Mutating a nanobody against a Cupriavidus DUF397 protein

The target was a DUF397 domain-containing protein from Cupriavidus, possibly just one domain of it: MTTLTIVHNGTSLQISGTYCRGYGDSHDEPGQDACFEVERITDSGVDVTHLHDMDEISDLALDAYLADAAFEAGQAADLKRDEVLA

The starting nanobody, numbered sequentially along its chain: QVQLVESGGGLVQAGGSLRLSCAASESLSGRGLMGWFRQAPGPEREFVATIFLRTGLTYYRNSVKGRFTISRDNAKNTVYLQMNNMKPEDTAVYYCAAFDNPYGDLNFRPDYWGQGTQVTVSS

Here is the predicted structure of the unmutated complex.
Amino acid sequence: MTTLTIVHNGTSLQISGTYCRGYGDSHDEPGQDACFEVERITDSGVDVTHLHDMDEISDLALDAYLADAAFEAGQAADLKRDEVLA
Amino acid sequence: QVQLVESGGGLVQAGGSLRLSCAASESLSGRGLMGWFRQAPGPEREFVATIFLRTGLTYYRNSVKGRFTISRDNAKNTVYLQMNNMKPEDTAVYYCAAFDNPYGDLNFRPDYWGQGTQVTVSS
Repeated sequence: MTTLTIVHNGTSLQISGTYCRGYGDSHDEPGQDACFEVERITDSGVDVTHLHDMDEISDLALDAYLADAAFEAGQAADLKRDEVLA
Repeated sequence: QVQLVESGGGLVQAGGSLRLSCAASESLSGRGLMGWFRQAPGPEREFVATIFLRTGLTYYRNSVKGRFTISRDNAKNTVYLQMNNMKPEDTAVYYCAAFDNPYGDLNFRPDYWGQGTQVTVSS
């Protein structure tokens, strides 16, 4: 269970769900893209899941999850790689 | 292959504004990610801002939040970086970058880079 906060149409929403990681093709199976399966959406503690397009929120949640992981790590990784290059 | 061309760099006084543009030679899929990085003198190329092309979701380096705004025009395959209240520490070569599919391999390294455009902020 992963919880995110996103801003959607000017409103701060708390999104609960499951991140499914992406991976490349294997010898016997095609790979898959990452996804985020939304289970619950709250607005200031009120369950508003029924008021939202679940596919739209899933896309937003996935992008937010990846951005946190990628750019927090990428900033540190870019700085360290540049510093260690001979 | 996607080519990225930056424009809009130059010299600006502290407190001033510049707007950078980055045009892609062809449409990334609606699942692409584009952004800006910068490199000051030294070995570091640091993240500045990024935008997901399908959702419009943006992320910014903390030191530029509130001063810089990234935006997109998907019809023109172009992203923009509006830089306001610029400071001497913003002086760098600014690079446009693109990720062809950020959802597949978890390696969050850009697939394409532009040639860079110099931005200089005088005190």

All structures and binding outcomes here were computed predictions, not measurements.

Given the nanobody mutations arginine 31 to asparagine, phenylalanine 52 to histidine, tyrosine 103 to histidine and arginine 109 to lysine, the first variant was expected to bind far less well than the starting design, the initial incumbent. No reliable pose emerged. In CDR3, Tyr103 had lain against target Asp33, Leu62, Asp63 and Leu66, while Phe52 in CDR2 had covered target Asp63 and Ala67. Smaller, more polar histidines may have suited those hydrophobic patches poorly.

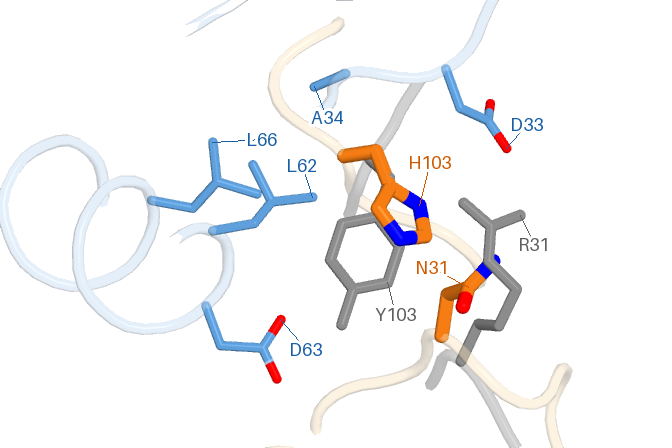
Tyrosine 103 to histidine and arginine 31 to asparagine, laid onto the earlier pose near target Asp33, Asp63 and Leu66, with old side chains gray, new ones orange and target residues blue. Throughout, dashed lines are the polar contacts of just the one model drawn; only those that persist from model to model count as bonds in the text.

With arginine 54 to tyrosine, leucine 57 to methionine and phenylalanine 108 to methionine, predicted binding diminished sharply, and the model could not place the nanobody with confidence. Arg54 in CDR2 had formed salt bridges with target Asp59 and Asp63. Tyrosine has no charge to offer those carboxylates, which seemed a likelier problem than either methionine.

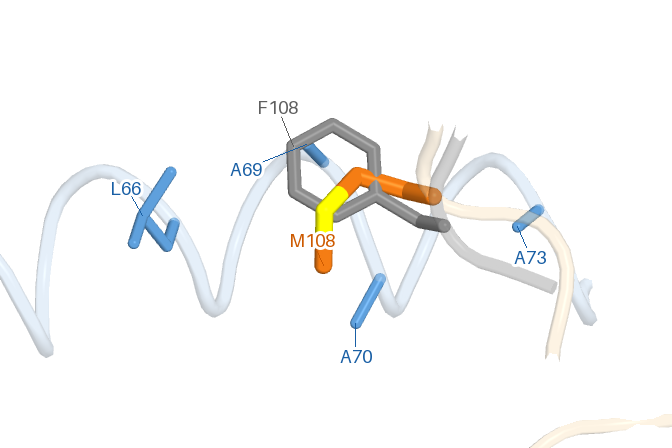
Phenylalanine 108 to methionine, near target Leu66, Ala69 and Ala70.

The variant with phenylalanine 52 to asparagine, threonine 55 to arginine, asparagine 101 to aspartate and glycine 104 to arginine probably bound far less strongly. Its pose was uncertain. The nanobody's Thr55 had hydrogen-bonded to target Asp63, and its Asn101 to target Asp33, where an aspartate would face a like charge. Adding arginines against this acidic surface did not rescue the combination.

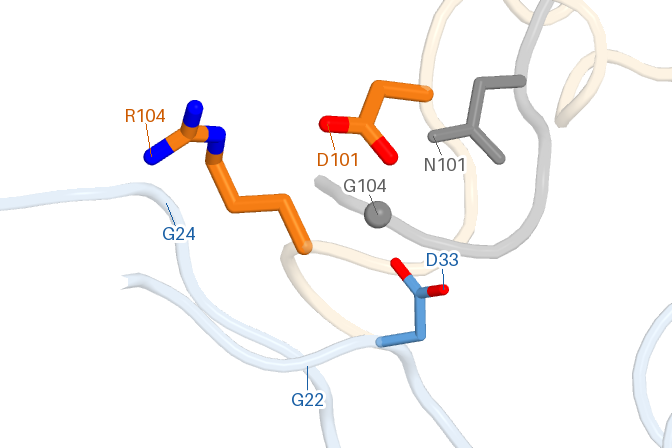
Glycine 104 to arginine and asparagine 101 to aspartate, near target Gly22, Gly24 and Asp33.

Given phenylalanine 99 to tryptophan, asparagine 101 to tyrosine and phenylalanine 108 to histidine, all in CDR3, the next variant was expected to fall far short of the incumbent. No convincing complex formed. Phe99 had grazed target Phe71 and Phe108 had rested on target Ala70, so extra bulk or polarity beside that nonpolar stretch of helix may have hurt.

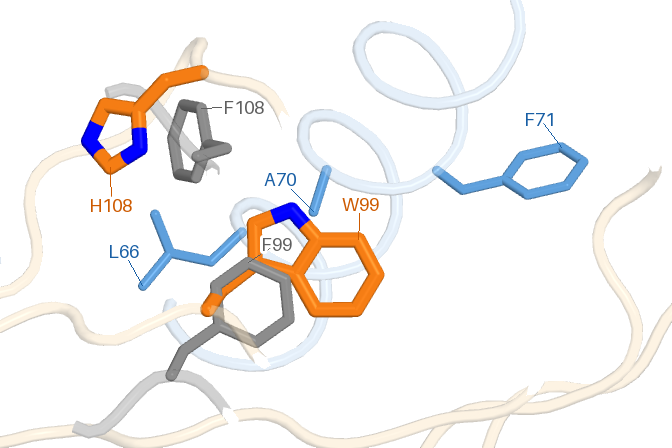
Phenylalanine 108 to histidine and phenylalanine 99 to tryptophan, near target Leu66, Ala70 and Phe71.

Mutating threonine 50 to valine, phenylalanine 52 to leucine, glycine 104 to leucine and phenylalanine 108 to leucine greatly weakened predicted binding and left the pose unresolved. Valine resembles the Thr50 that had touched target Phe71. More suspect were the loss of the ring at 52 and the replacement of Gly104, which had skimmed target Gly22, Tyr23 and Asp33 and perhaps had little room for a side chain.

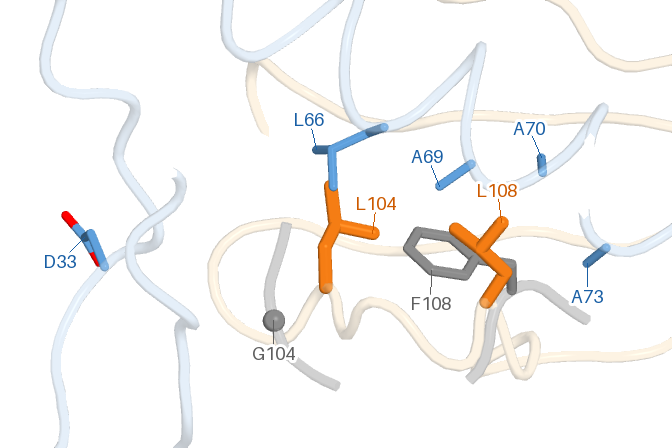
Phenylalanine 108 to leucine and glycine 104 to leucine, near target Asp33, Leu66 and Ala70.

The variant carrying phenylalanine 52 to isoleucine, tyrosine 59 to leucine and tyrosine 103 to tryptophan probably bound much more weakly. It found no dependable pose. The nanobody's Tyr59 had sat on target Ala67 and hydrogen-bonded to target Asp68, while Tyr103 had bonded to target Asp63. Both hydroxyls disappeared, so keeping these positions hydrophobic was apparently not enough.

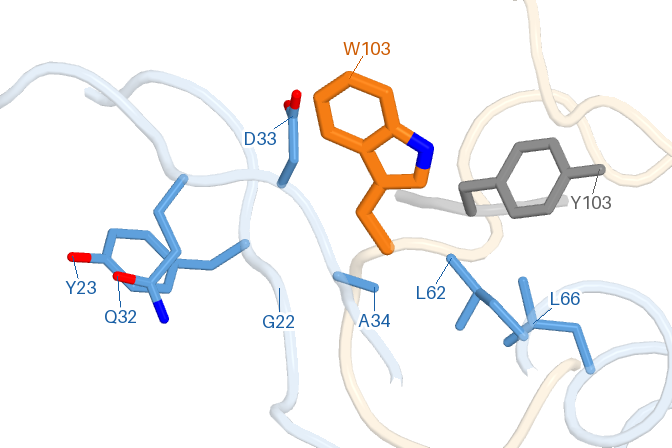
Tyrosine 103 to tryptophan, near target Asp33, Ala34, Leu62 and Leu66.

Given phenylalanine 52 to tryptophan, tyrosine 103 to aspartate, glycine 104 to lysine and phenylalanine 108 to valine, the variant was expected to trail the incumbent badly. Its placement was unreliable. Aspartate at 103 would put a negative charge where the ring had lain against target Asp33 and Asp63, a plausible source of repulsion.

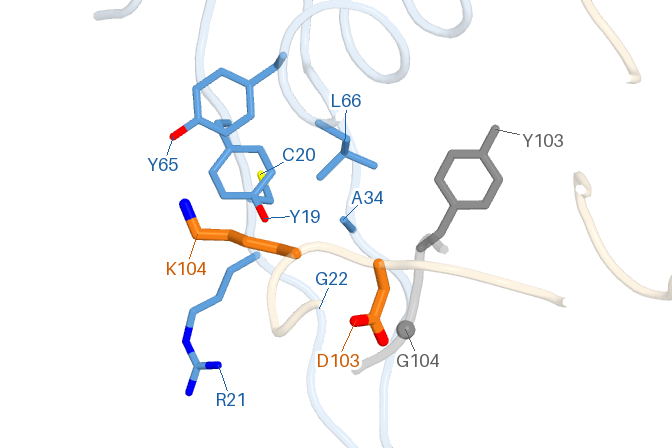
Tyrosine 103 to aspartate and glycine 104 to lysine, laid onto the earlier pose near target Gly22, Ala34 and Leu66.

With arginine 54 to asparagine, proline 102 to isoleucine, glycine 104 to valine and phenylalanine 108 to threonine, computed binding dropped steeply, and no pose could be trusted. Neutral asparagine could not reproduce the salt bridges to target Asp59 and Asp63. A branched valine may also have restricted the CDR3 backbone where glycine had left it free.

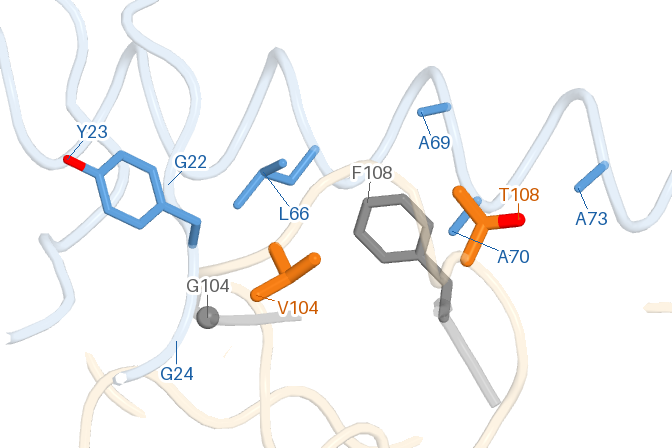
Phenylalanine 108 to threonine and glycine 104 to valine, near target Tyr23, Leu66 and Ala70.

The variant with threonine 55 to serine, tyrosine 59 to aspartate, phenylalanine 99 to tyrosine and tyrosine 103 to proline probably bound far less tightly. The model settled on no clear arrangement. Proline lacks an amide hydrogen and could have disturbed the backbone hydrogen bond between nanobody residue 103 and target Ala34. The new aspartate would also have faced target Asp68.

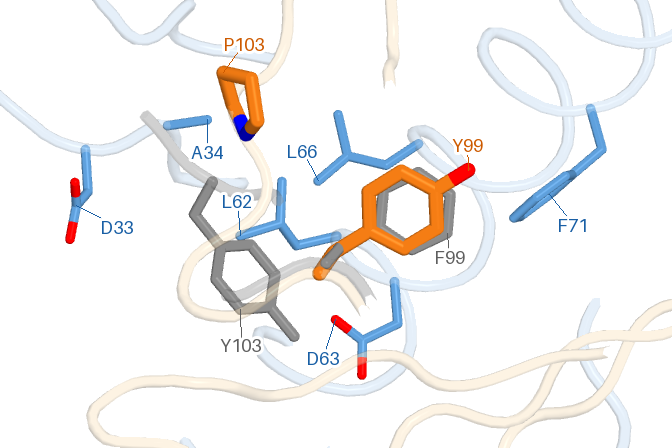
Tyrosine 103 to proline and phenylalanine 99 to tyrosine, laid onto the earlier pose near target Ala34, Asp63 and Phe71.

Given threonine 50 to alanine, phenylalanine 52 to leucine, phenylalanine 99 to histidine and proline 102 to isoleucine, the variant was expected to fall well below the incumbent. It lacked a credible pose. The nanobody's Thr50, Phe52 and Phe99 had lined the target helix around Ala67 and Phe71, and shrinking them together may have left that surface poorly covered.

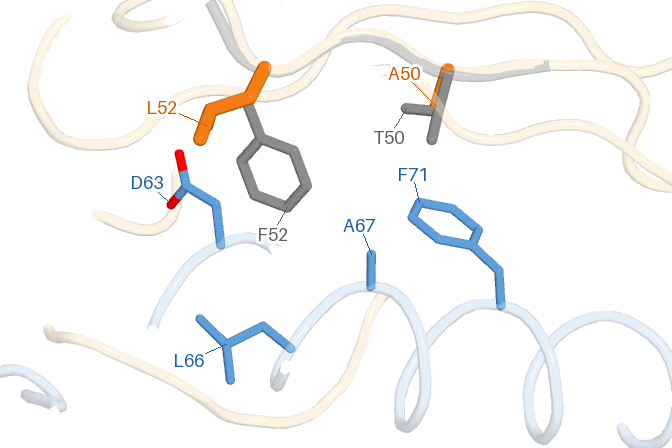
Phenylalanine 52 to leucine and threonine 50 to alanine, laid onto the earlier pose near target Asp63, Ala67 and Phe71.

With leucine 33 to alanine, leucine 57 to tyrosine and proline 102 to leucine, predicted binding improved, and this variant became the incumbent. Tyr57 kept the leucine's contacts with target Asp63 and Ala64, perhaps covering them better with its broad ring. Leu102, like the proline, only brushed target Leu66. In CDR1, the alanine gave up the contact with target Phe71. Elsewhere the nanobody's Phe108 reached target Gln75, and its Asn101 lost the bond to target Asp33. These exchanges did not clearly explain the gain.

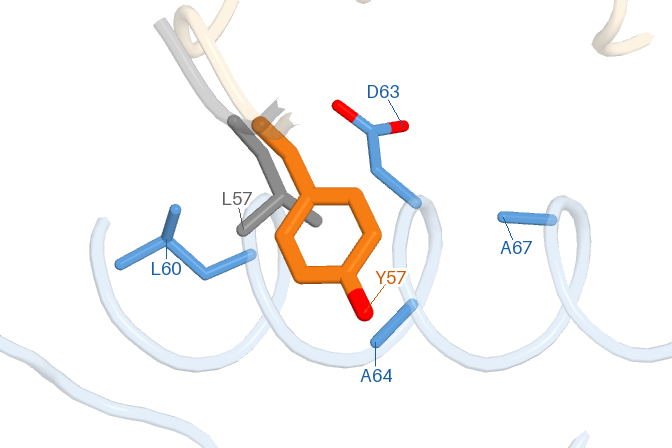
Leucine 57 to tyrosine, near target Leu60, Asp63, Ala64 and Ala67.

Built on that design, the variant with phenylalanine 52 to tyrosine, phenylalanine 99 to tyrosine and tyrosine 103 to valine probably bound far less strongly. Val103 kept the backbone bond to target Ala34 but lost target Leu62, Asp63 and Leu66, suggesting that the side chain's reach mattered. Tyr52 also lost target Leu66, and both Tyr99 and Thr50 came away from target Phe71. The nanobody's Arg31 switched its salt bridge from target Asp33 to target Asp59.

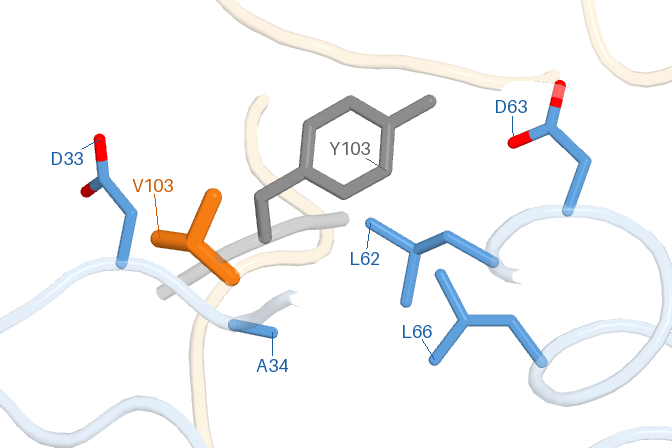
Tyrosine 103 to valine, near target Asp33, Ala34, Leu62, Asp63 and Leu66.

Given tyrosine 103 to valine, arginine 109 to valine and proline 110 to glutamine, the variant was expected to fall short of the incumbent. The pose shifted, leaving Val103 only glancing off target Gly22 and Ala34. Arg109 in CDR3 had touched target Leu79 and paired with target Asp82, but neither Val109 nor Gln110 held a steady contact. Arg54 also lost its salt bridge to target Asp63, so the damage seemed to extend into CDR2.

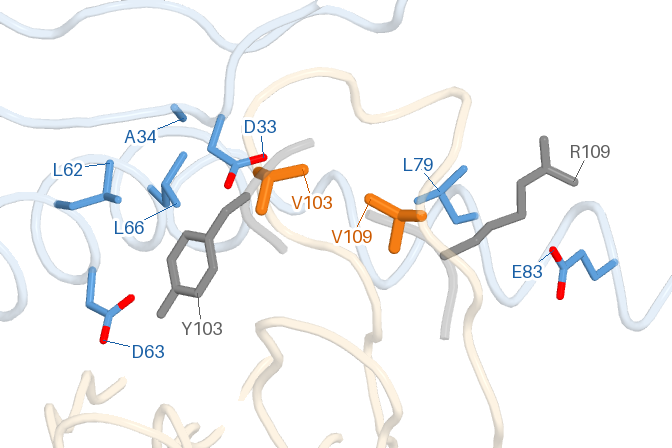
Tyrosine 103 to valine and arginine 109 to valine, near target Ala34, Asp63, Leu66 and Leu79.

Mutating arginine 54 to tyrosine, tyrosine 57 to asparagine and leucine 106 to glycine cut predicted binding drastically and yielded no trustworthy pose. Leu106 had been marginal to the interface. The likelier cost lay in CDR2, which gave up both its charge against target Asp59 and Asp63 and its ring over target Ala64.

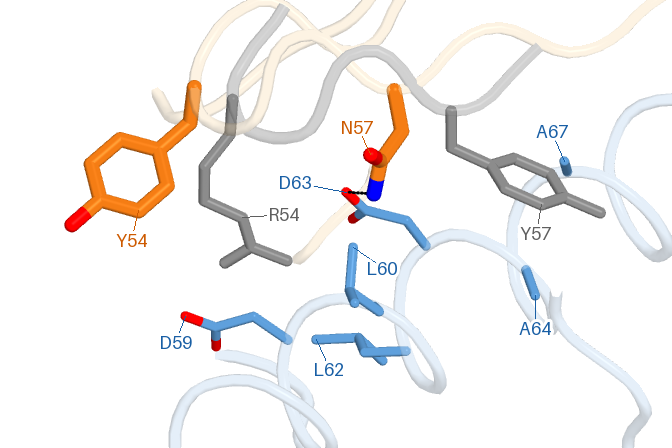
Tyrosine 57 to asparagine and arginine 54 to tyrosine, near target Asp59, Asp63 and Ala64.

The variant with threonine 55 to tryptophan, phenylalanine 99 to asparagine and aspartate 105 to glutamine probably bound much less well. Its docking was uncertain. Thr55 had nestled against target Asp59, Leu60 and Asp63, where an indole may not have fitted. The mutations also replaced the ring on target Phe71 and the aspartate that had touched target Tyr23 and bonded to the backbone of target Gly24.

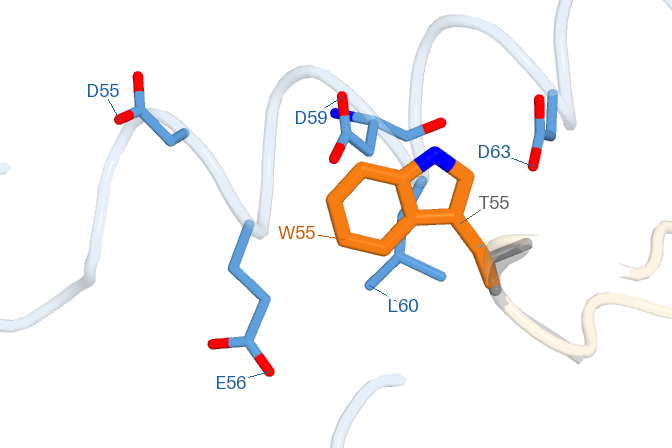
Threonine 55 to tryptophan, laid onto the earlier pose near target Asp59, Leu60 and Asp63.

Given arginine 54 to glycine, tyrosine 59 to valine, tyrosine 103 to phenylalanine and arginine 109 to leucine, the variant was expected to lag far behind the incumbent. The pose moved. Gly54 made no lasting contact, Val59 lost the hydrogen bond to target Asp68, and Leu109 kept target Leu79 but not Asp82. Phe103, with no hydroxyl for target Asp63, merely skimmed the target loops around Tyr23 and Asp33. Arg31 took over the salt bridges to target Asp59 and Asp63, apparently without making up for the losses.

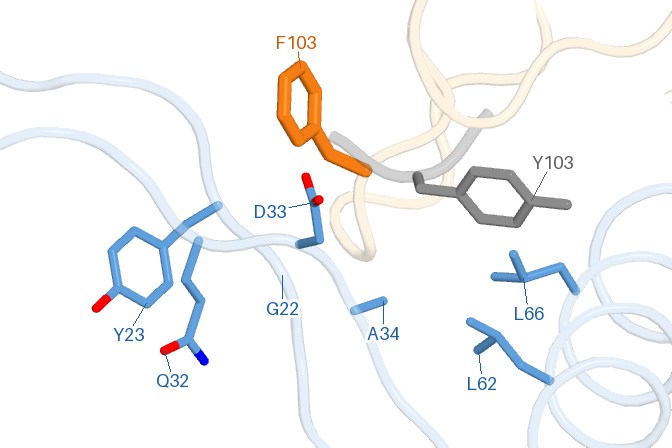
Tyrosine 103 to phenylalanine, near target Tyr23, Asp33, Ala34 and Leu66.

With glycine 32 to serine, leucine 106 to histidine, phenylalanine 108 to leucine and arginine 109 to glutamate, predicted binding strengthened, and this variant became the incumbent. The pose shifted. Leu108 stayed on target Ala69 and Ala70, small nonpolar partners suited to a leucine, but let go of target Gln75. Ser32, His106 and Glu109 made no steady contacts, so the salt bridge to target Asp82 disappeared, as did the packing of framework Phe37 on target Leu79. The contacts did not explain the improvement, but they suggested that this end of the target was dispensable.

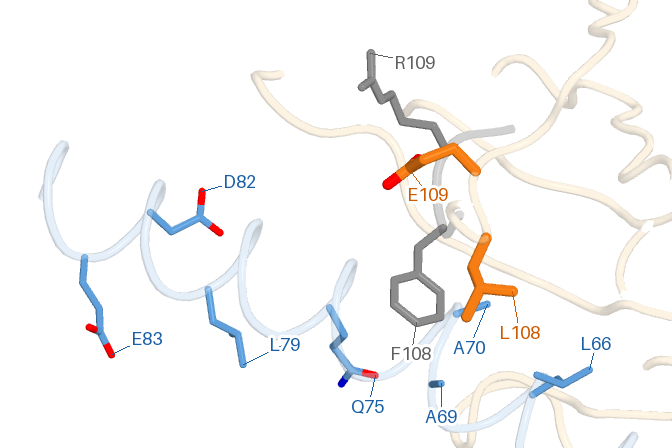
Phenylalanine 108 to leucine and arginine 109 to glutamate, near target Ala69, Ala70, Gln75 and Asp82.

Made from that design, the variant with arginine 31 to lysine, threonine 50 to tryptophan and tyrosine 57 to arginine probably bound far more weakly. No firm pose appeared. Lysine retained the charge that had paired with target Asp33, but tryptophan may have crowded target Phe71, and arginine replaced a ring that had covered nonpolar target Leu60 and Ala64 as well as Asp63.

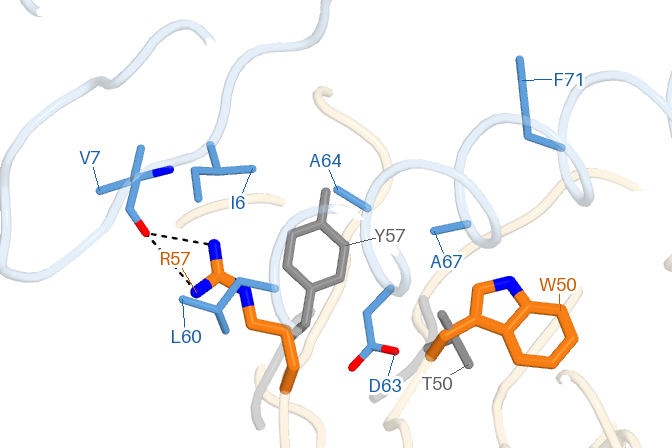
Tyrosine 57 to arginine and threonine 50 to tryptophan, near target Leu60, Asp63, Ala64 and Phe71.

Given leucine 102 to serine, glycine 104 to leucine and leucine 108 to lysine, the variant was expected to fall far short of the incumbent. It could not be placed reliably. Lysine brought a charge to the contact with target Ala69 and Ala70, and leucine may have overfilled the glycine's spot beside the target loops.

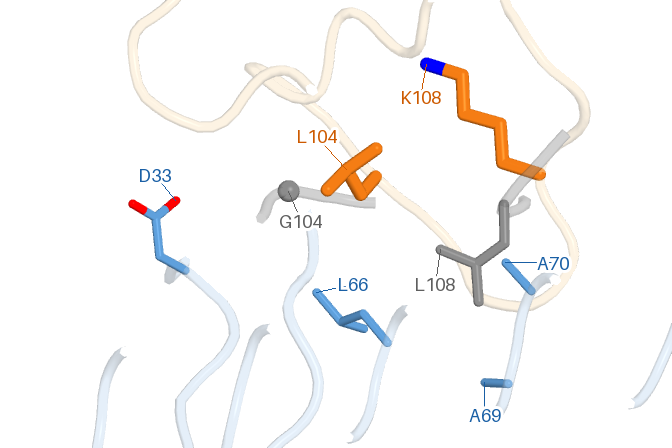
Leucine 108 to lysine and glycine 104 to leucine, laid onto the earlier pose near target Asp33, Ala69 and Ala70.

The best design overall therefore combined leucine 33 to alanine, leucine 57 to tyrosine and proline 102 to leucine with glycine 32 to serine, leucine 106 to histidine, phenylalanine 108 to leucine and arginine 109 to glutamate. It was predicted to bind far better than the start, with moderate confidence in its interface.

Its sequence was: QVQLVESGGGLVQAGGSLRLSCAASESLSGRSAMGWFRQAPGPEREFVATIFLRTGYTYYRNSVKGRFTISRDNAKNTVYLQMNNMKPEDTAVYYCAAFDNLYGDHNLEPDYWGQGTQVTVSS

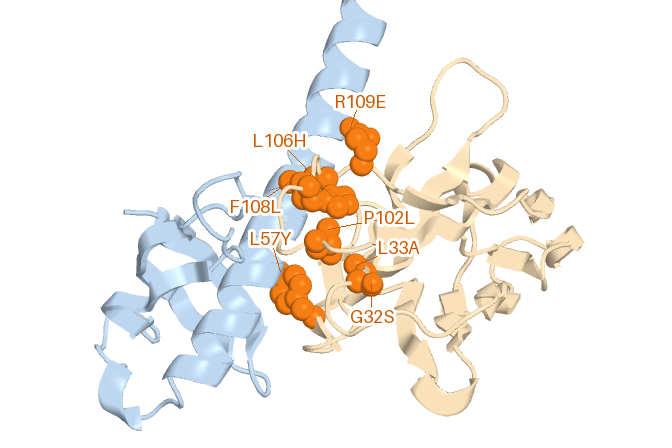
The whole final complex, with the target pale blue, the nanobody pale orange and side chains that differ from the start as orange spheres.

No mutation was tested alone, so the lessons for individual positions remained inferences. The predictions favored a binder that covered the target helix from Asp59 to Phe71, matching both its acids and its nonpolar patches. In CDR2, that meant Arg54 for target Asp59 and Asp63, a small Thr55 bonding to target Asp63, and rings at 52, 57 and 59 along target Leu60, Ala64, Leu66, Ala67 and Asp68. The nanobody's Phe47, Thr50, Tyr59 and Phe99 gathered around target Phe71, and its Arg31 paired with target Asp33.

In CDR3, the predictions favored Tyr103, with its ring on target Leu62 and Leu66, its hydroxyl on target Asp63 and its backbone on target Ala34. They also favored glycine at 104, Asp105 against target Tyr23, and leucine or phenylalanine at 108 over target Ala69 and Ala70, while a positive charge at 109 was unnecessary. What they argued against was bulk at nanobody positions 50, 55 or 104, charge at 108, and replacing Phe52, Arg54, Phe99 or Tyr103, even with a close chemical relative.